# A minibinder against a bacterial polyketide cyclase/dehydrase/lipid transport protein

Target, a bacterial polyketide cyclase/dehydrase/lipid transport protein: MQHIETEILINASPEKVWAILTDFERHPKWNPFIKSIEGEKTVGKQLKVFIQPPNGGGMTFRPEVLVFDASREFRWKGKLLFKGIFDGEHYFRLADAGNGATRFSHGEQFSGFLVALMGGTLEKTKVGFELMNEALKRECEQV

Starting binder: DEEEERERMKEEVKDLLEKLVEAKKDGDGEAMEELMERIMEMMEKADDDDDLANLKRLLKAALNQ

Here is the predicted structure of the unmutated complex.
């Protein structure tokens, strides 16, 4: 089991960061990592997410929403083929950092027997998270 | 039927993946090559299936690392 977590300070309120993060129709305009995301924002519903890291091929996932807690946490879980092969629980967390700012956490918990083969690939995934974090910061801080 | 065949294929892919991980632990490069060929051959028979396409990409990246 491996865990990736990244963090960034965004100079915008948690409510503003949340509004931009969850405006799925605009993701293709600013997000260099999650190229599209569609579906109901409701626990138990399935999303369609297309991820394409820089210089990489795209992958389509259909994860289930686990948490959709306004201005605090958005989380989903997907599996490859069957549970236990390669599973990912992806999350975004927002914490009030004071002075109108947000501490944005972005991570994923990986599990399943294929994780043993994926070490270097997971590091490249972390870079993709960091690129998204910077892009979200820029989007939120625009006037 | 078609749904049963696809489920059976996914189960066979799962079994082959388990053997691939064991072959890597054992350092058995010949077994790894044979298993990878078998898995890739099976995935070529799949239609436009996102799970299998994702798996193919992940395996190529991992084994070329």
């Amino acid at each position: 089991m491996q865990h990736i977590e990244t963090e960034i300070l965004i100079n915008a309120s948690p409510e503003k960061v949340w509004a931009i993060l969850t405006d799925f129709e605009r993701h293709p305009k600013w997000n260099p990592f999650i190229k599209s995301i569609e579906g109901e924002k409701t626990v138990g519903k399935q999303l369609k997410v297309f991820i394409q890291p820089p210089n990489g091929g795209g992958m389509t996932f259909r994860p289930e929403v686990l948490v959709f807690d306004a201005s605090r946490e958005f989380r989903w879980k997907g599996k490859l083929l069957f549970k236990g092969i390669f599973d990912g629980e992806h999350y975004f967390r927002l914490a009030d950092a004071g002075n109108g700012a947000t501490r944005f956490s972005h991570g994923e918990q990986f599990s399943g027997f294929l994780v043993a083969l994926m070490g270097g690939t997971l590091e490249k995934t972390k870079v993709g998270f960091e690129l998204m974090n910077e892009a979200l910061k820029r989007e939120c801080e625009q006037v | 039927d078609e749904e049963e065949e696809r489920e059976r294929m996914k189960e066979e892919v799962k079994d082959l993946l388990e053997k691939l991980v064991e072959a890597k632990k054992d350092g058995d490069g010949e077994a790894m090559e044979e298993l990878m060929e078998r898995i890739m051959e099976m995935m070529e028979k799949a239609d436009d299936d996102d799970d299998l396409a994702n798996l193919k990409r992940l395996l190529k990246a991992a084994l070329n690392q």

All structures and binding outcomes here were computed, and none was checked by experiment.

## Helices 1 and 3 of the binder

The first variant combined E to L at binder position 11, L to F at 55 and A to Q at 61. Predicted target engagement fell relative to the starting design, which remained the baseline until a variant beat it. Originally E11 lay against target F82, L55 met target L80, and A61 grazed target T121. The variant could not be placed reliably, so contacts offered no explanation.

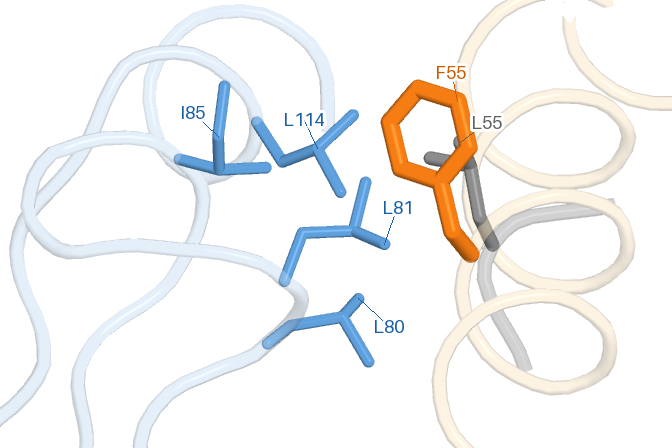
L to F at position 55, with the old side chain gray, the new one orange, and target L80, L81, I85 and L114 blue. Dashes in these pictures mark polar contacts in a single prediction; the text counts only contacts that most of the models share.

With E to K at position 18, the modelled association seemed to hold, and the baseline was kept. Both side chains rested on target F113, suggesting that this contact depended more on their hydrocarbon stems than on charge.

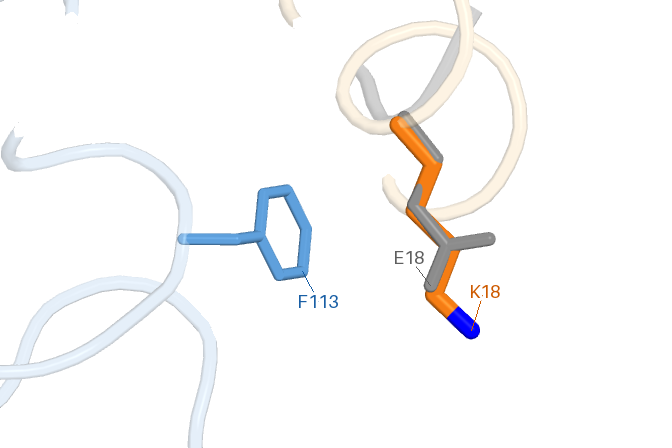
E to K at position 18, beside target F113.

R to V at position 57 was predicted to come out ahead, and it entered the baseline. Valine kept arginine's contacts with target G57 and M59 but gave up a hydrogen bond to the backbone of target G58. A compact nonpolar group may have covered the methionine without the cost of immobilizing a long, charged chain.

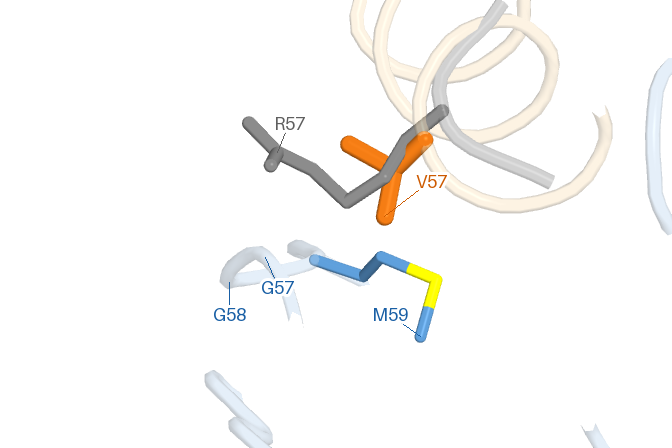
R to V at position 57, with target G57, G58 and M59.

## Helix 1 along target F82 and F113 to L117

The variant with L to M at position 17 was a weaker predicted binder than the baseline. Leucine had sat against target F113 and L114, whereas methionine met target I85 instead. Binder L20 and V21 also lost target L117, and new contacts from helix 3 apparently did not compensate.

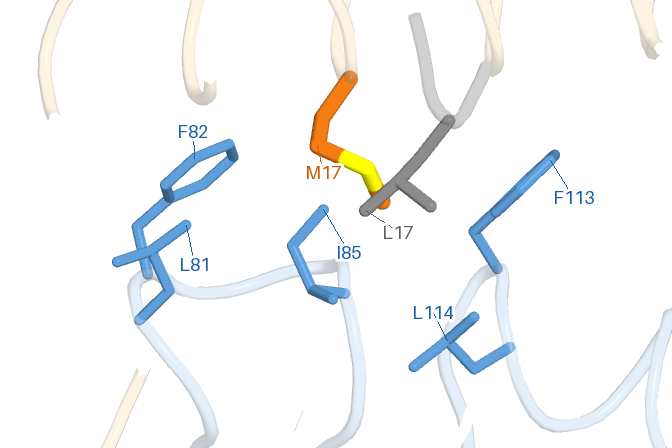
L to M at position 17, among target I85, F113 and L114.

Recognition was expected to deteriorate with V to F at position 21, V to M at 57 and L to R at 59. Position 21 exchanged target F113 for M118, position 57 lost target M59, and position 59 lost its faint touch on target M118. The whole binder shifted, perhaps to accommodate the ring, though no substitution was isolated.

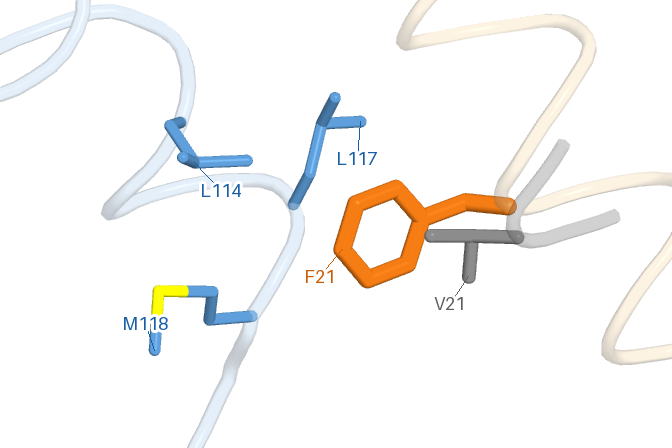
V to F at position 21 near target L114, L117 and M118, with the old binder superimposed on the new pose.

E to Y at position 7 improved predicted engagement and was carried forward. Glutamate had hardly reached target F82, while tyrosine settled against it. An aromatic ring probably offered that phenylalanine a better surface than a carboxylate did.

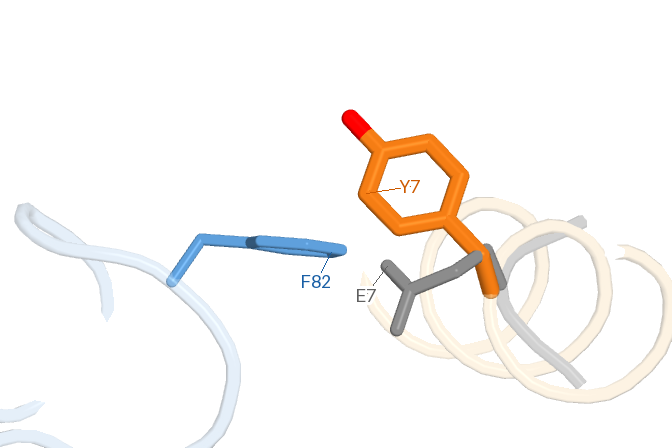
E to Y at position 7, beside target F82.

## Target M59 to F61 and F113

With E to L at position 18, V to I at 21 and N to I at 54, the modelled association seemed to deteriorate sharply. In the baseline, E18 and V21 shared target F113, while N54 touched target M59 and hydrogen-bonded to the backbone of target T60. No dependable bound arrangement emerged, leaving the cause unresolved.

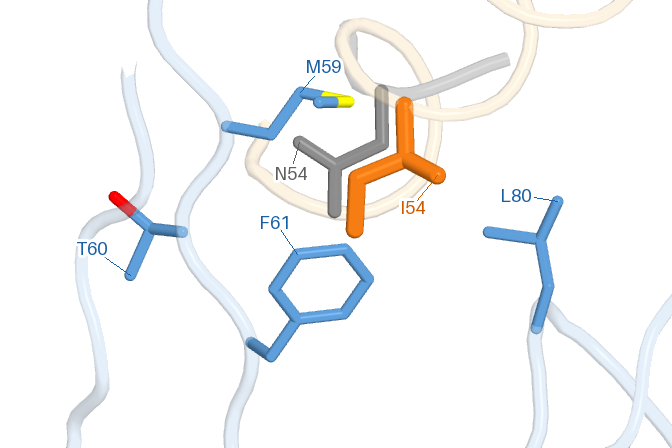
N to I at position 54, with target M59, T60, F61 and L80.

E to K at position 18 together with N to A at 54 was predicted to finish ahead, and both joined the baseline. K18 stayed on target F113. A54 gave up the hydrogen bond, kept target M59 and added target F61, while binder D51 gained target L80. Since the lysine alone had been neutral earlier, alanine was the likelier contributor, perhaps by letting helix 3 sit closer to the target strand.

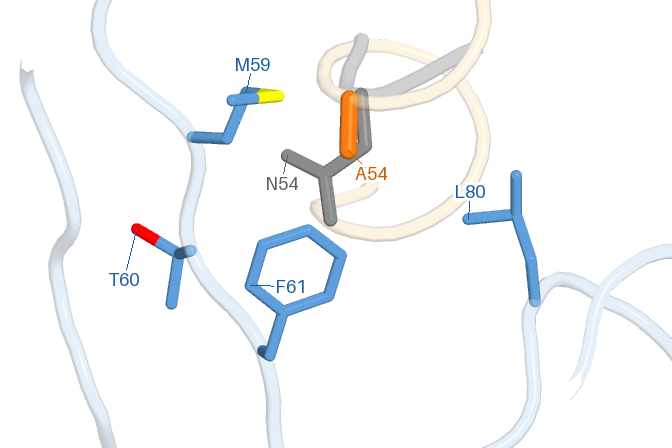
N to A at position 54, with target M59, T60, F61 and L80.

## The nonpolar surface from target L81 to L117

The variant with L to F at position 17 and L to M at 55 was a far weaker predicted binder. F17 traded target L114 for I85, and M55 spread from target L80 onto L81, I85 and L114. Although further contacts formed, binder Y7 and E11 lost target F82, and K10 lost target L81. The reshaped center may have disturbed the seating of helix 1.

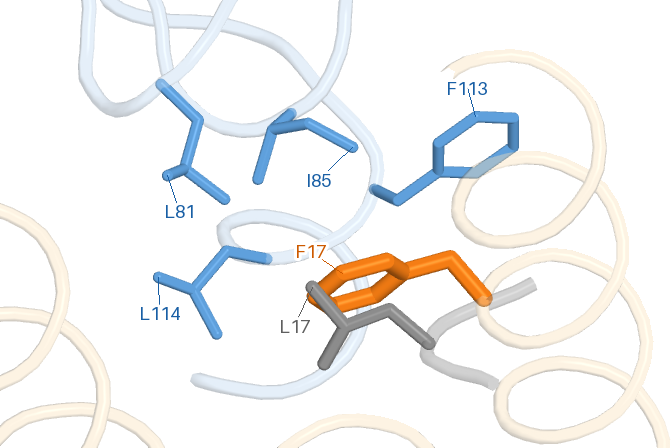
L to F at position 17, among target L81, I85, F113 and L114.

Recognition was expected to deteriorate greatly with V to A at position 13 and V to S at 21. Alanine only brushed target L81, where valine had packed, and serine did not hold target F113 or L117. Binder L17 also lost target F113 and L114, suggesting that one or both valines supported the nonpolar face around it.

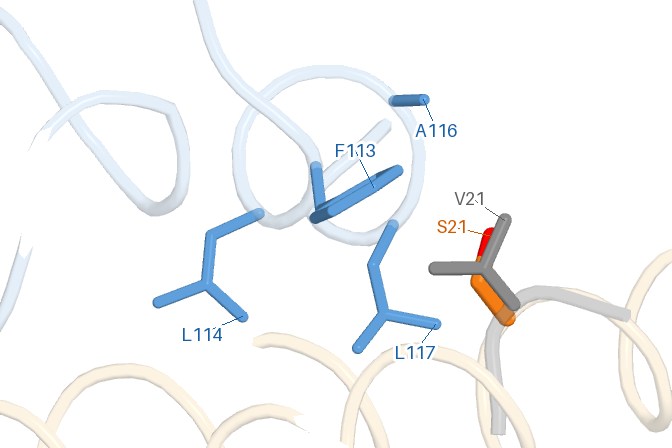
V to S at position 21, with target F113, L114, A116 and L117.

L to R at position 17 greatly reduced predicted engagement. Leucine had nestled against target F113 and L114, and the arginine variant had no credible placement. The likely problem was burying a charge among nonpolar side chains.

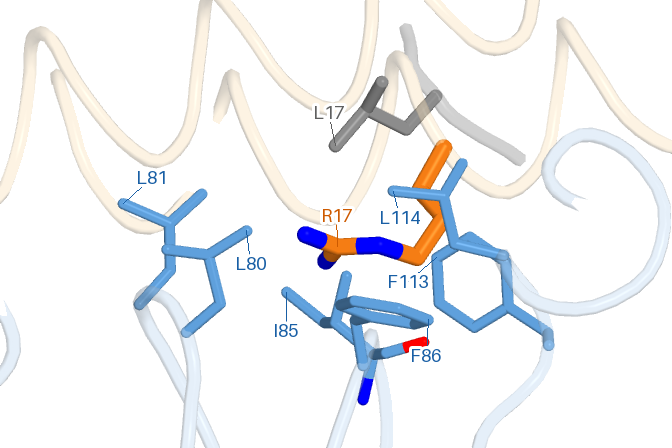
L to R at position 17 near target I85, F113 and L114, with the variant superimposed on the earlier design's pose.

## Along helix 3

With K to Y at position 18 and D to Q at 50, the modelled association seemed to weaken severely. Tyrosine kept the contact with target F113. Glutamine stayed on target T60 but replaced the salt bridge to target R62 with a hydrogen bond. Losing the charge pair was a plausible cause, though the tyrosine could not be excluded.

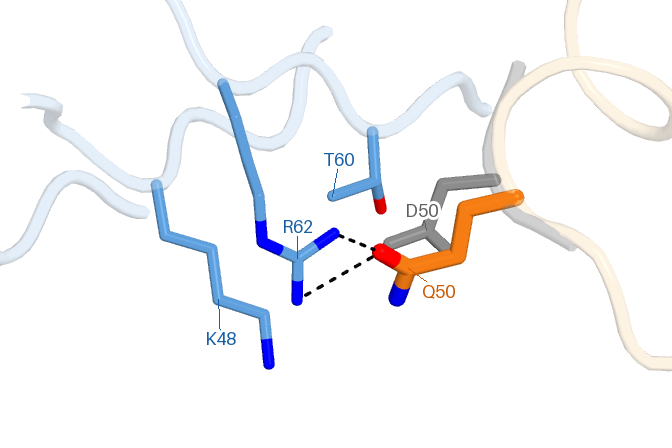
D to Q at position 50, with target K48, T60 and R62.

The combination of E to K at position 11, M to A at 43 and A to R at 62 was predicted to come out ahead, and it became the baseline. Position 11 stayed on target F82, and position 43, in helix 2, had no persistent target contact before or after. The backbone of binder A62 had hydrogen-bonded to target T121. The arginine instead bonded to the backbone of target L117 and lay against target M118, which binder L58 released. These contacts may have helped, but the credit belonged to the set.

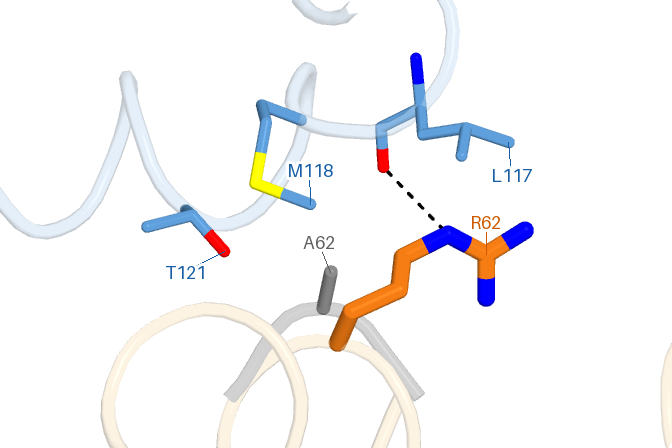
A to R at position 62, with target L117, M118 and T121.

The variant with K to R at position 11, A to M at 54 and A to R at 61 was a weaker predicted binder. R11 kept target F82, and M54 added target L80 to alanine's contacts. Position 61, which had skimmed target T121, now met target P53 and hydrogen-bonded to the backbone of target G57. These added contacts did not explain the decline.

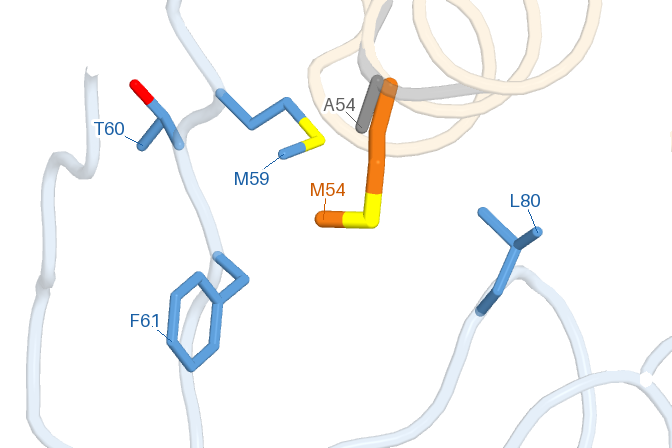
A to M at position 54, with target M59, T60, F61 and L80.

Recognition was expected to suffer badly with D to S at position 50 and A to L at 54. Serine lost the salt bridge and scarcely reached target T60 or R62, while leucine exchanged target F61 for L80. Binder D51 also lost its hydrogen bond to the backbone of target L81. Lost charge, added bulk or both may have unseated helix 3.

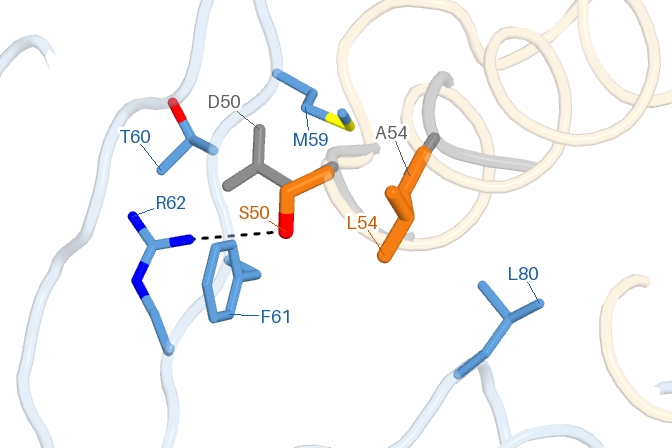
A to L at position 54 and D to S at 50, with target M59, T60, F61, R62 and L80.

## Around target L80 and F82, and the binder's loops

K to Y at position 14 reduced predicted engagement. Tyrosine retained lysine's contacts with target F82 and I85 and added target F113, so the contacts alone did not account for the loss.

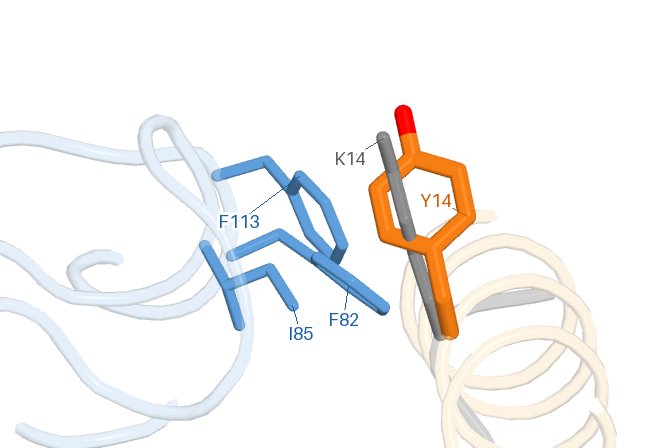
K to Y at position 14, with target F82, I85 and F113.

With L to F at position 20 and L to A at 55, the modelled association seemed to deteriorate steeply. The leucines had covered target L117 and L80, respectively, and the variant's position on the target was uncertain. Crowding at 20 or a cavity at 55 was possible, but the two could not be separated.

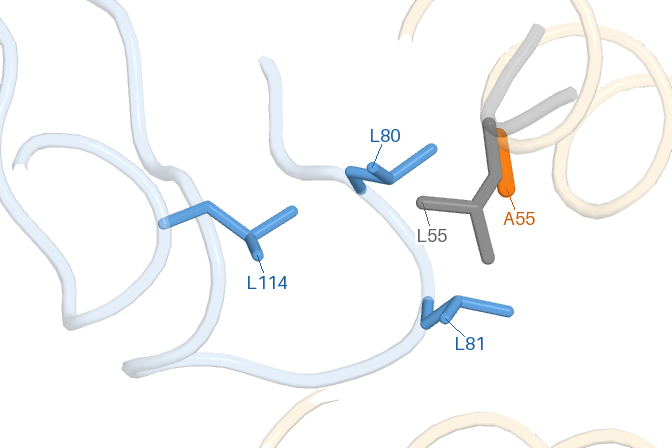
L to A at position 55, with target L80, L81 and L114.

K to R at position 11 with Q to L at 65 was predicted to fall behind the baseline. R11 remained on target F82, but leucine lost glutamine's contact with target G120, and binder R62 came off target M118. The binder's end may have loosened, although the arginine at 11 was never tried alone.

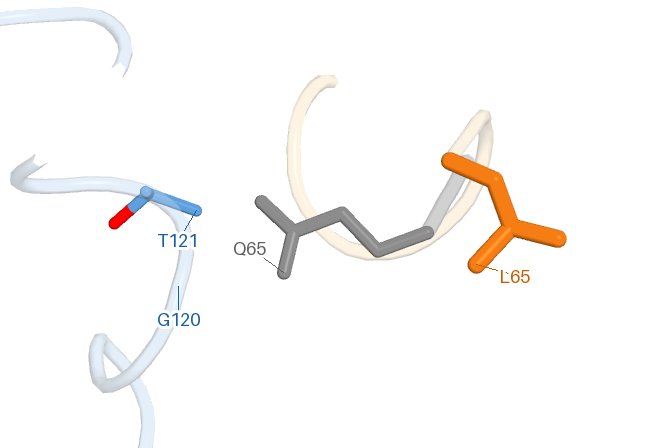
Q to L at position 65, near target G120 and T121.

The variant with D to P at position 47 was about level with the baseline in predicted binding and was not adopted. Neither residue made lasting contact with the target from this loop.

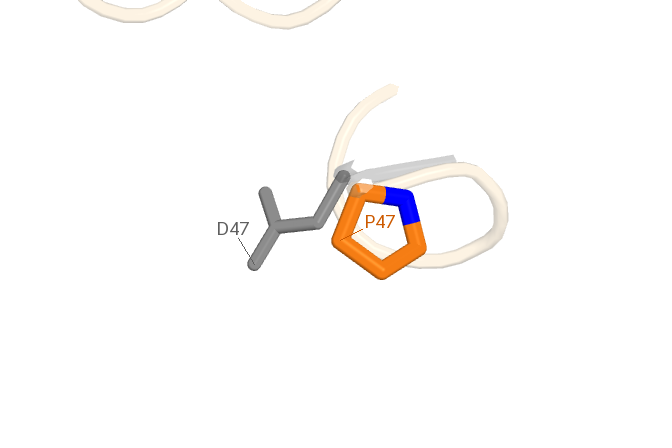
D to P at position 47, with no target residue near enough to show.

## The whole interface

The best design carried Y7, K11, K18, A43, A54, V57 and R62. It was predicted to bind far better than the starting design, with a confidently modelled interface.

Final binder: DEEEERYRMKKEVKDLLKKLVEAKKDGDGEAMEELMERIMEMAEKADDDDDLAALKVLLKARLNQ

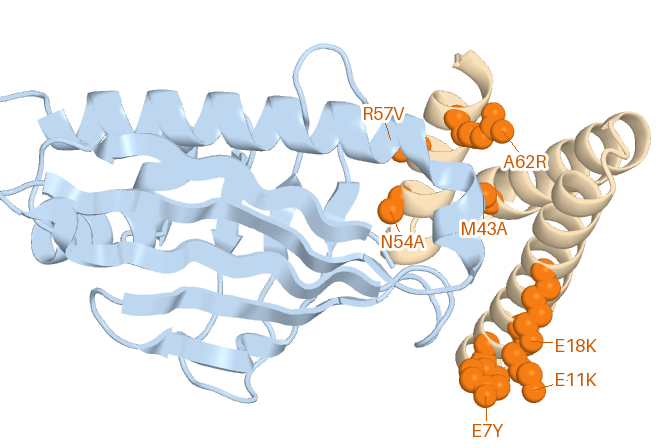
The final complex, with the target pale blue, the binder pale orange, and side chains that differ from the start as orange spheres.

The predictions favored an aliphatic center on the binder: V13 and L52 on target L81, L17 on target F113 and L114, L20 and V21 on target L117, L55 on target L80, and L58 on target M59 and F86. Around it, they favored aromatic Y7 on target F82, small nonpolar A54 and V57 on target M59, and acidic D50 paired with target R62. The best design also reached the target backbone through binder D51 and R62, and touched target G120 through polar Q65.

The clearest things to avoid were methionine or arginine at binder position 17 and tyrosine at 14, each of which lowered predicted binding alone. Evidence from combined substitutions also argued against replacing V21 or L55, neutralizing D50, or placing a large nonpolar residue at 54. In these models, a side chain's fit appeared to matter more than how widely it touched the target.